Our starting design is a 121-residue nanobody, modelled against a DUF4376 domain-containing protein from Burkholderiaceae.

The target: MYEDETFNVGAGGYTFRVRVEADDSMGAPWEEHDGHGEVSGWTTRDKRPGEIVLSSDRWSKRYYDVQASMKIARRDGWGLGDDDRAALVKSLAEKRVVRKATYHVENGIRQDKVETVELPGRDPAKPLTRGEITAEAVRRDFEYLRRWCADQWHWVGLVVELLDGEGESVGGVSDSLWGMESGRDDYLQETAQGMADGLAAGLQREARERMYWNARDVETV

The nanobody: QVQLVESGGGLVQAGGSLRLSCTASGYGFRIVAMAWYRQAPGKERELVAAIIGGDDLIYADSVKGRFTISRDNTKNTVSLQMDSLKPEDTAVYYCNALGTNTSNGGFRSFWGQGTQVTVSS

The two are predicted to dock like this:
Amino acid sequence: MYEDETFNVGAGGYTFRVRVEADDSMGAPWEEHDGHGEVSGWTTRDKRPGEIVLSSDRWSKRYYDVQASMKIARRDGWGLGDDDRAALVKSLAEKRVVRKATYHVENGIRQDKVETVELPGRDPAKPLTRGEITAEAVRRDFEYLRRWCADQWHWVGLVVELLDGEGESVGGVSDSLWGMESGRDDYLQETAQGMADGLAAGLQREARERMYWNARDVETV
Amino acid sequence: QVQLVESGGGLVQAGGSLRLSCTASGYGFRIVAMAWYRQAPGKERELVAAIIGGDDLIYADSVKGRFTISRDNTKNTVSLQMDSLKPEDTAVYYCNALGTNTSNGGFRSFWGQGTQVTVSS
């Protein structure tokens, strides 16, 4: 789900509109949250050993320092859940195709040759090492940040508001939550449902109290 | 403002049944709950039954199992089915609607004029 999308959710017999809005108050993920690798500022310098390009513009680049990020990941205990470890075992077990440069001597003259060679994958029966897990966690961090830099996801918020019988928002009955990732539709829908459930419970609680106190007093508008 | 129109009261013998109906109409409020209250001569008004939202029901202990409240949300209509009526159910029955103001979210109660239910022995 992306900004400017809307949908409705029901809770407690009430209908709520959910609006997905851009969260312009959030910046780069590595500036907003801990738990990311080392990212350079914008720079015109050449990359250092162990760095990869995270983002570029016309004149400068931003680097992700894989070597420094491995040190951070080991220090901070970055890991993978069980499903992600299983996926990593499968990925590492796949055969790899690489280009190999060789040469031979023919009539006293060196002849260079480039061949395509298939290398075997990792033995899937071997337990993953800590290094393998850490390297994959760093690779996933890089990809997460790269996708943000490439506008493949952005920060959004949810605004949940009670609707009247005509489908219009009822002022004063709403909730919002910001700093969420676009494109995680199941999570956003579940979060919106939880927000609507909370609003409905509040309405029901207040109405219940009012109904008991109404017994002794007549109130008119 | 909201207006309530009640119907269905009358005279019935003990053990009989009546169905009260109430329709809310008006502008400026979202109706969030509807209820029936009753008041017998010389007694305080008491809550009989309420429906809050779509599924939150309240019944007075004295009417549980005998009365059933239901709501038609498409028409803002609440009904009270009263079975196994007793002489002590004799009262004026009032419809109540609780609305939230669409402009500022405040709660307001709206009352019907009342309908007489008389249960003879």
């Amino acid at each position: 789900m992306y900004e400017d999308e809307t949908f409705n959710v029901g809770a407690g017999g009430y209908t709520f509109r959910v609006r997905v809005e851009a969260d312009d108050s959030m910046g780069a993920p590595w500036e907003e949250h801990d738990g990311h690798g080392e990212v350079s500022g914008w720079t015109t310098r050449d990359k250092r050993p162990g760095e990869i390009v995270l983002s570029s513009d016309r004149w400068s680049k931003r680097y992700y320092d894989v070597q420094a990020s491995m040190k951070i990941a080991r220090r901070d205990g970055w890991g993978l859940g069980d499903d992600d470890r299983a996926a990593l075992v499968k990925s590492l077990a796949e055969k790899r195709v690489v280009r190999k440069a060789t040469y031979h001597v023919e009539n006293g003259i060196r002849q260079d040759k480039v061949e395509t060679v298939e290398l075997p994958g990792r033995d899937p029966a071997k337990p993953l090492t800590r290094g393998e897990i850490t390297a994959e966690a760093v690779r996933r961090d890089f990809e997460y940040l790269r996708r943000w830099c490439a506008d493949q996801w952005h920060w959004v918020g949810l605004v949940v508001e009670l609707l009247d019988g005509e489908g219009e928002s009822v002022g004063g009955v709403s909730d919002s939550l910001w700093g969420m990732e676009s494109g995680r539709d199941d999570y956003l829908q579940e979060t919106a449902q939880g927000m609507a459930d909370g609003l409905a419970a509040g309405l029901q609680r207040e109405a219940r109290e009012r109904m008991y106190w109404n017994a002794r007093d007549v109130e008119t508008v | 403002q909201v207006q309530l129109v009640e119907s269905g009261g009358g005279l019935v013998q003990a053990g009989g049944s009546l169905r009260l109906s109430c329709t809310a109409s008006g502008y400026g409020f979202r109706i969030v709950a509807m209820a029936w209250y009753r008041q017998a001569p010389g007694k305080e008004r008491e809550l009989v039954a309420a429906i809050i939202g779509g599924d939150d029901l309240i019944y007075a202990d004295s009417v549980k199992g005998r009365f059933t409240i239901s709501r038609d949300n498409t028409k803002n209509t609440v009904s009270l089915q009263m079975d196994s009526l007793k002489p002590e159910d004799t009262a004026v029955y009032y419809c109540n609607a609780l609305g939230t103001n669409t402009s500022n979210g405040g709660f307001r109660s709206f009352w019907g004029q009342g309908t007489q239910v008389t249960v003879s022995s």

Every structure and binding effect here is computed rather than measured, and may be mistaken. Numbering runs sequentially along each chain, not by an antibody scheme.

The nanobody lies along a target helix spanning L203 to R216, meeting it with framework Y37, CDR2 residues I52 and D56, and CDR3 residues L98 and F107. Nearby, backbone hydrogen bonds link binder V32 and G53 to target Y14, and binder T102 to target G171. This design is our first reference, the best so far, on which variants are built and judged.

Take D56N, F107Y and R108L together. D56 forms a salt bridge with target R208, F107 rests on target E206, and R108 has no steady partner. What is the predicted consequence for binding? Decline, and a large one. The variant cannot be placed reliably on the target, so no contacts tell us which mutation is responsible.

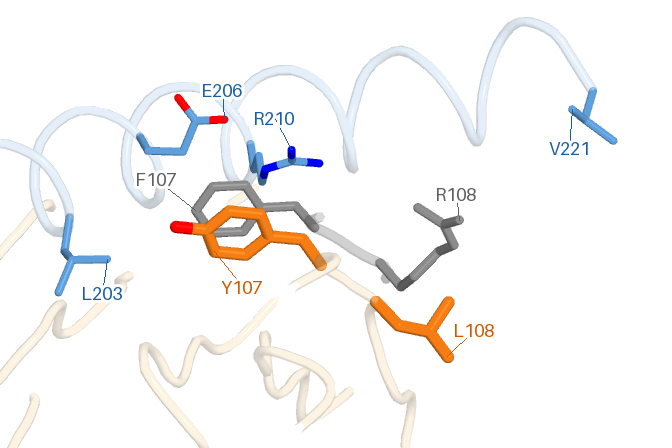
F107Y and R108L near target L203, E206, R210 and V221, with old side chains gray, new ones orange and target residues blue. The close-ups each come from a single predicted structure, whose polar contacts are dashed; the discussion ignores those that don't recur across predictions.

Now pair F107Y, beside target E206, with G54A, where the glycine's backbone bonds to target G12. Does this compromise recognition? No, predicted recognition improves. Y107 spreads across target L203, E206 and R210, A54 only grazes target G12 and G13, and binder A50 gains target M211. Broader helix coverage may explain the gain, though neither mutation is isolated. Both enter the reference.

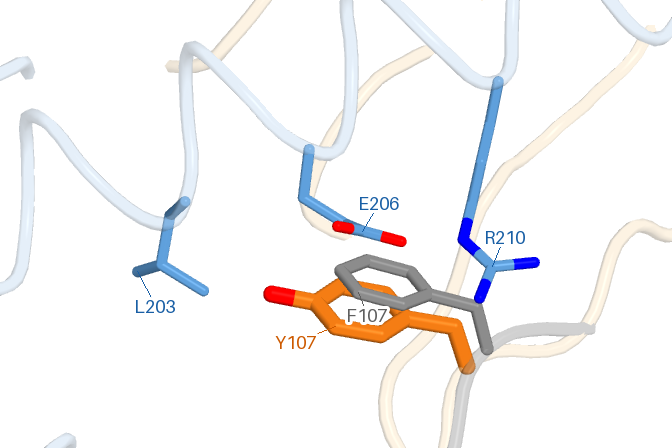
F107Y beside target L203, E206 and R210.

G53, in CDR2, bonds through its backbone to target Y14. Is G53W affinity-enhancing, affinity-reducing or neutral? Strongly affinity-reducing, by prediction. No dependable binding arrangement emerges, plausibly because a loop this close to the target has no room for an indole ring.

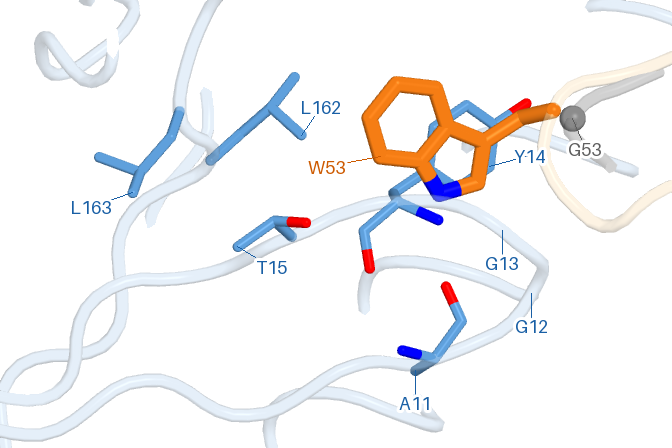
G53W laid onto the reference's pose, near target A11 to T15, L162 and L163.

Y107 touches target L203, E206 and R210. Would Y107W make binding worse or better? Better, as modelled. W107 keeps those partners and adds target A207, although binder Y37 stops packing against target M211. The larger ring probably covers more of the helix's nonpolar surface. We carry W107 forward.

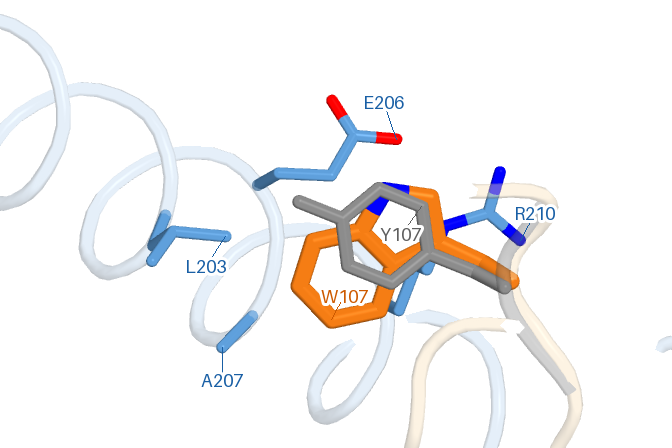
Y107W beside target L203, E206, A207 and R210.

Consider R30L, D56N and T100V. R30, in CDR1, bonds to the backbone of target L163 and touches D164 and V170; D56 pairs with target R208; T100 brushes target L162, V170 and V173. Which word describes the expected effect on binding? Improvement. L30 trades the hydrogen bond for packing against target L162, N56 gives up the salt bridge, and V100 stays peripheral. Nonpolar contact may compensate for the polar losses, but the credit cannot be divided. All three join the reference.

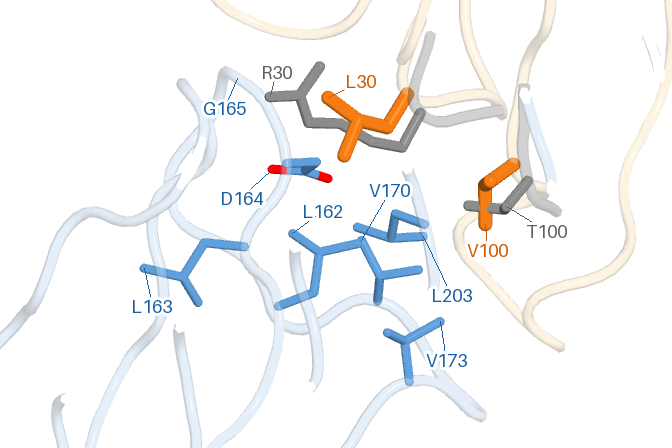
R30L and T100V among target L162 to G165, V170, V173 and L203.

L30 now sits against target L162, D164 and V170. Does L30F compromise recognition? No, computed recognition is essentially unaffected. The ring also reaches target Y14, and binder V32 meets target L203, but leucine apparently covers this patch well enough. We keep L30.

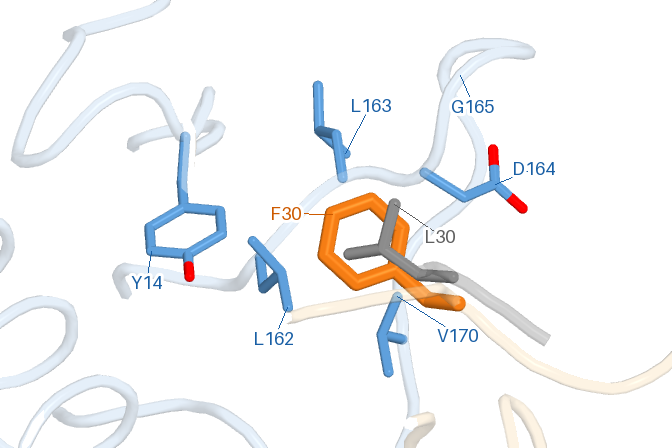
L30F near target Y14, L162, D164 and V170.

Next come I52N, N56D and S109G. I52 lies against target Q204, A207, R208 and M211, while N56 skims target Q204 and R208, and S109 target N214. How should we classify the predicted effect on affinity? Neutral, so the reference stands. N52 bonds to the backbone of target Q204 and D56 regains its salt bridge, but binder V32 and G53 lose their bonds to target Y14. Gains and losses may cancel.

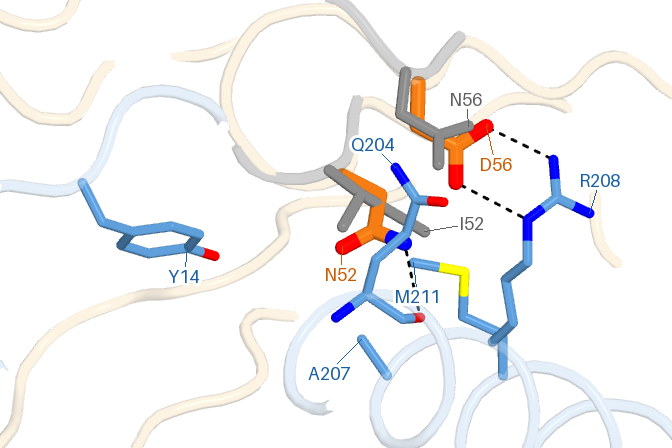
I52N and N56D near target Y14, Q204, A207, R208 and M211.

Suppose we combine L30A, at the patch of target L162, D164 and V170, with G53Y, at the backbone bond to target Y14. Worse binding or better? Worse, the prediction says. A30 retains only target D164, and Y53 leans on target G13 and Y14 without the hydrogen bond. Either could cost, though G53W already suggests that bulk at 53 is unwelcome.

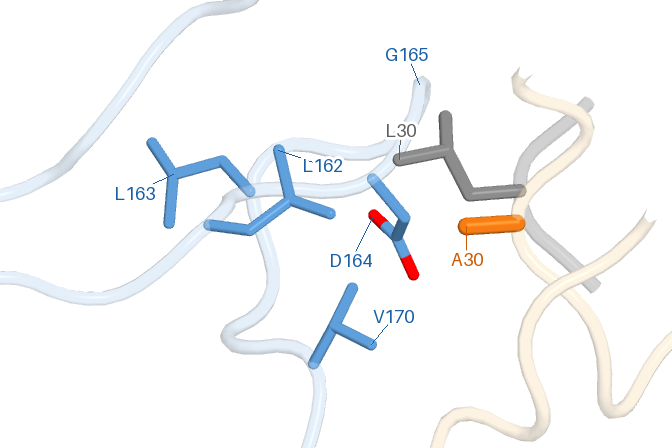
L30A beside target L162 to G165 and V170.

Try L30R, V32I and T102R. L30 covers that same patch, V32 holds target Y14, and T102 touches target D164 while bonding to G171. What change in binding should we expect? None. R30 swaps target L162 for a bond to the L163 backbone, I32 adds target L203, and R102 forms salt bridges with target D164 and E166. Perhaps those bridges only repay the cost of stripping water from the charges. The reference stays.

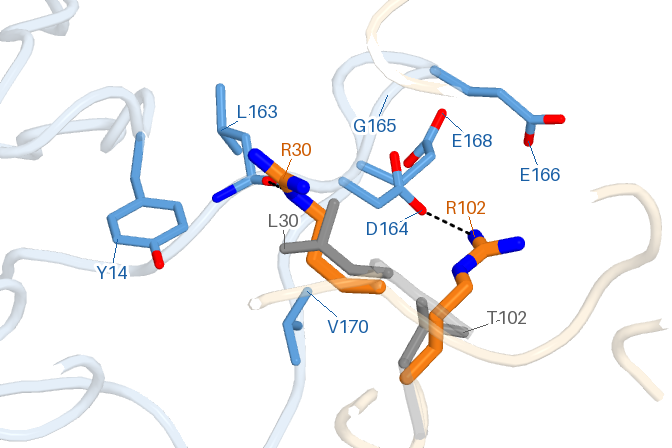
L30R and T102R near target L163, D164, E166 and V170.

Within CDR3, N96 bonds to target N214, N104 grazes target G171 and G172, and W107 spans target L203, E206, A207 and R210. Do N96T, N104T and W107A compromise recognition? Yes, modelled recognition suffers. T96 loses the hydrogen bond, T104 remains marginal, and A107 scarcely reaches the helix. The missing ring is a likely cause, though the lost bond may contribute.

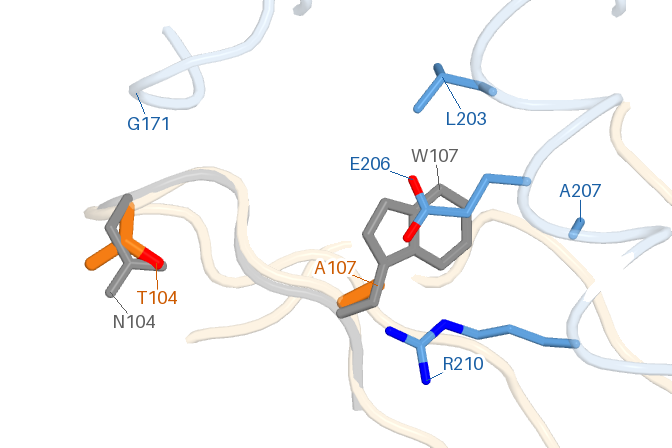
W107A and N104T near target G171, L203, E206, A207 and R210.

In the reference, A54 bonds to the backbone of target G12 and W107 covers the helix. Do A54D and W107F enhance affinity, reduce it or leave it alone? They leave predicted affinity about level, and neither is kept. D54 rests on target G13 instead, while F107 holds target L203, E206 and R210 without A207. A smaller ring seems adequate in this combination.

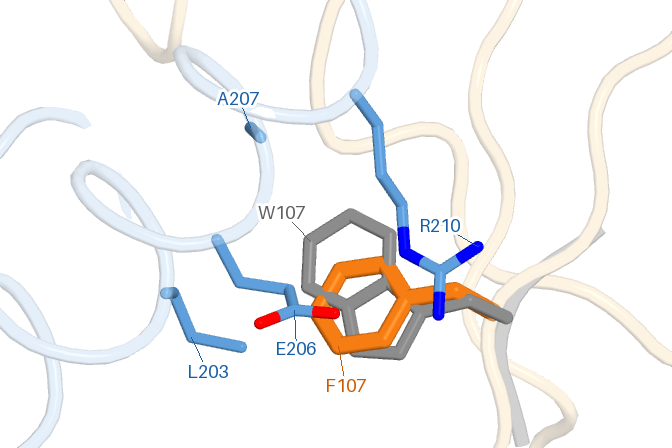
W107F beside target L203, E206, A207 and R210.

I52 and W107 both press on the helix, sharing target A207. Would I52F with W107A bind better or worse? Worse, by computation. F52 keeps the isoleucine's partners, but A107 offers only a backbone bond to target R210, and binder G53 loses its bond to target Y14. Both variants containing A107 decline, which suggests that side-chain packing here matters.

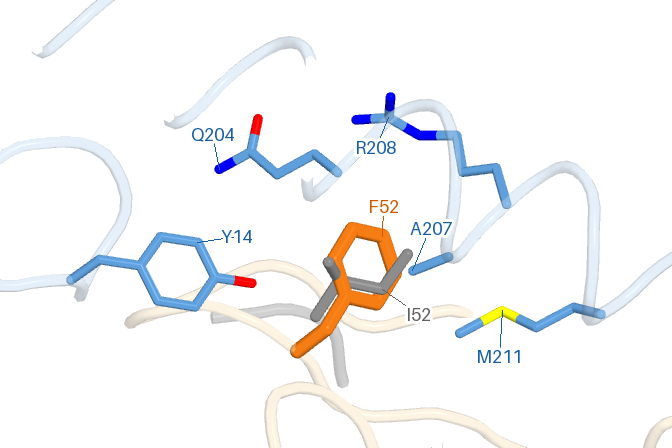
I52F among target Y14, Q204, A207, R208 and M211.

Now take V32I, A54G and T102R, at residues whose backbones bond to target Y14, G12 and G171 respectively. What is the predicted consequence for binding? None to speak of, so the reference holds. Those bonds all survive, I32 reaches target L203, and R102 pairs with target D164 and E166. Again the extra contacts bring no evident benefit.

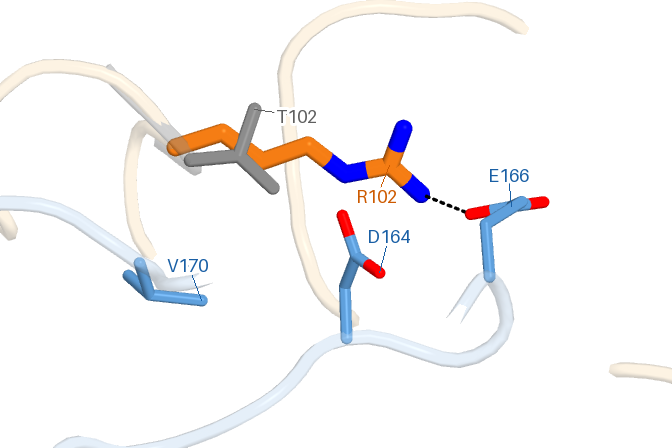
T102R beside target D164, E166 and V170.

T102 meets target D164 and G171, and W107 lies along the helix. Do T102S and W107F impair recognition? No, it is predicted to stay much the same, and we adopt neither. S102 keeps the backbone bond and hydrogen-bonds to target D164, while F107 touches only target E206 and R210. New contacts from binder L47 and I58 to target Y212 may offset the smaller footprint.

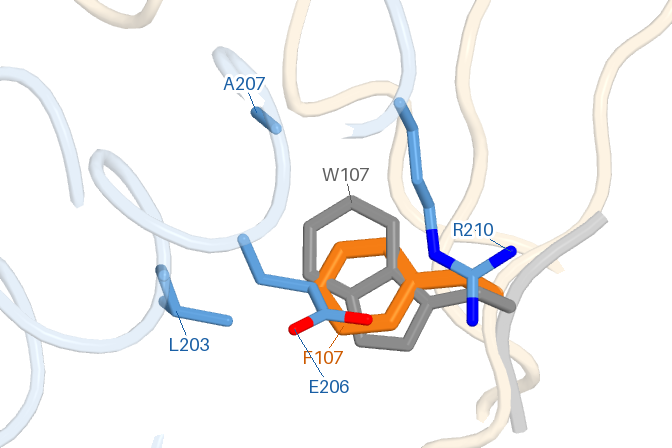
W107F with target L203, E206, A207 and R210.

Return to I52 and W107, flanking target A207. Is I52F with W107M enhancing, reducing or neutral for affinity? Neutral in the model, leaving the reference unchanged. F52 touches target Q204 and M211, and M107 lies against target E206, A207 and R210, with a backbone bond to the last. Since I52F with alanine at 107 declines, methionine's reach appears useful even without a ring.

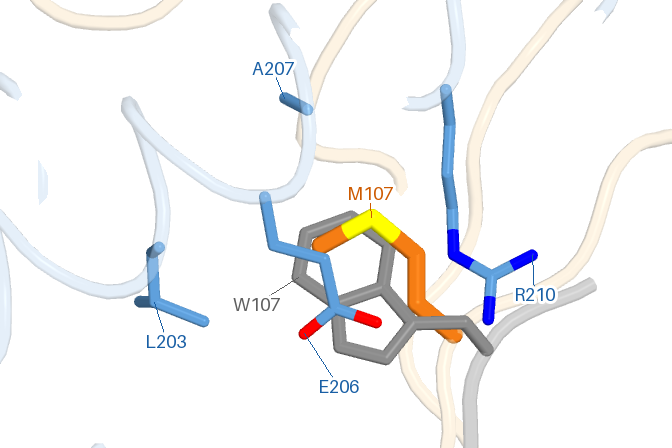
W107M beside target L203, E206, A207 and R210.

V32 both touches and bonds to target Y14, and G105 shares a backbone bond with target G171. Would V32Y with G105T make binding worse or better? Far worse, as predicted. Y32 adds target L203 and A207, but T105 exchanges its bond for contact with target G172, and binder G53 loses its bond to target Y14. Added bulk at either site may push the loops out of position.

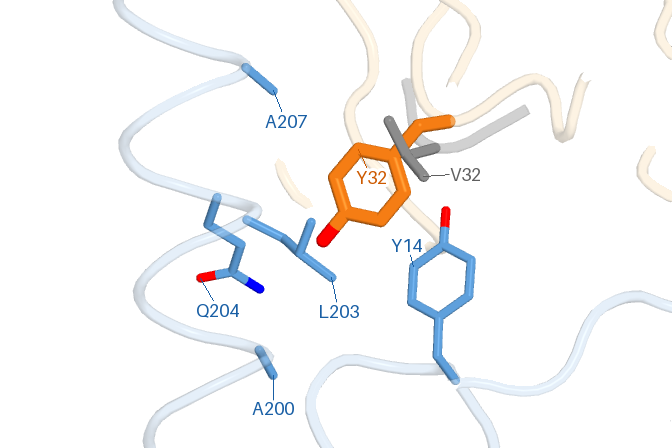
V32Y among target Y14, A200, L203, Q204 and A207.

The best design overall therefore carries R30L, G54A, D56N, T100V and F107W. It is predicted to bind far better than the start, with moderate confidence in its modelled interface.

Its sequence: QVQLVESGGGLVQAGGSLRLSCTASGYGFLIVAMAWYRQAPGKERELVAAIIGADNLIYADSVKGRFTISRDNTKNTVSLQMDSLKPEDTAVYYCNALGVNTSNGGWRSFWGQGTQVTVSS

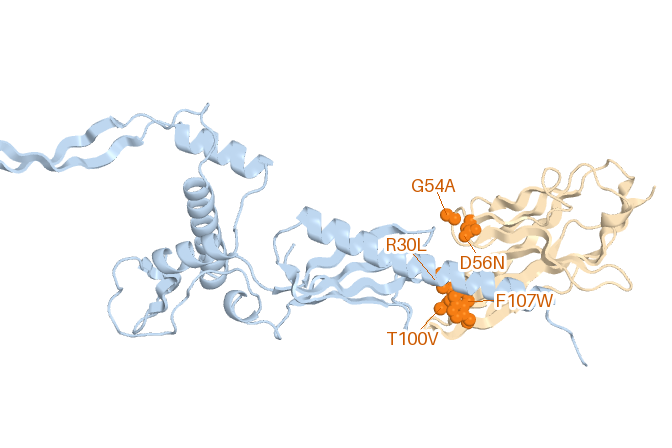
The final complex, with the target pale blue, the binder pale orange and side chains that differ from the start as orange spheres.

What, then, does this target want? The predictions favor a large, mostly nonpolar side chain at binder 107, over target L203, E206, A207 and R210. Tryptophan beats tyrosine, while phenylalanine and methionine keep pace alongside other mutations. Leucine or phenylalanine suits binder 30, by target L162 and V170, though arginine is tolerated in combination. Binder I52 and L98 supply further helix packing, and Y37 and N96 supply hydrogen bonds.

The predictions also favor compact residues where the binder's backbone meets target Y14 and G171: valine or isoleucine at 32 and glycine at 53 and 105, with 102 more permissive. They discourage bulk at 53, alanine at 107, V32Y with G105T, and the trio of D56N, F107Y and R108L, and they show no clear reward for adding salt bridges.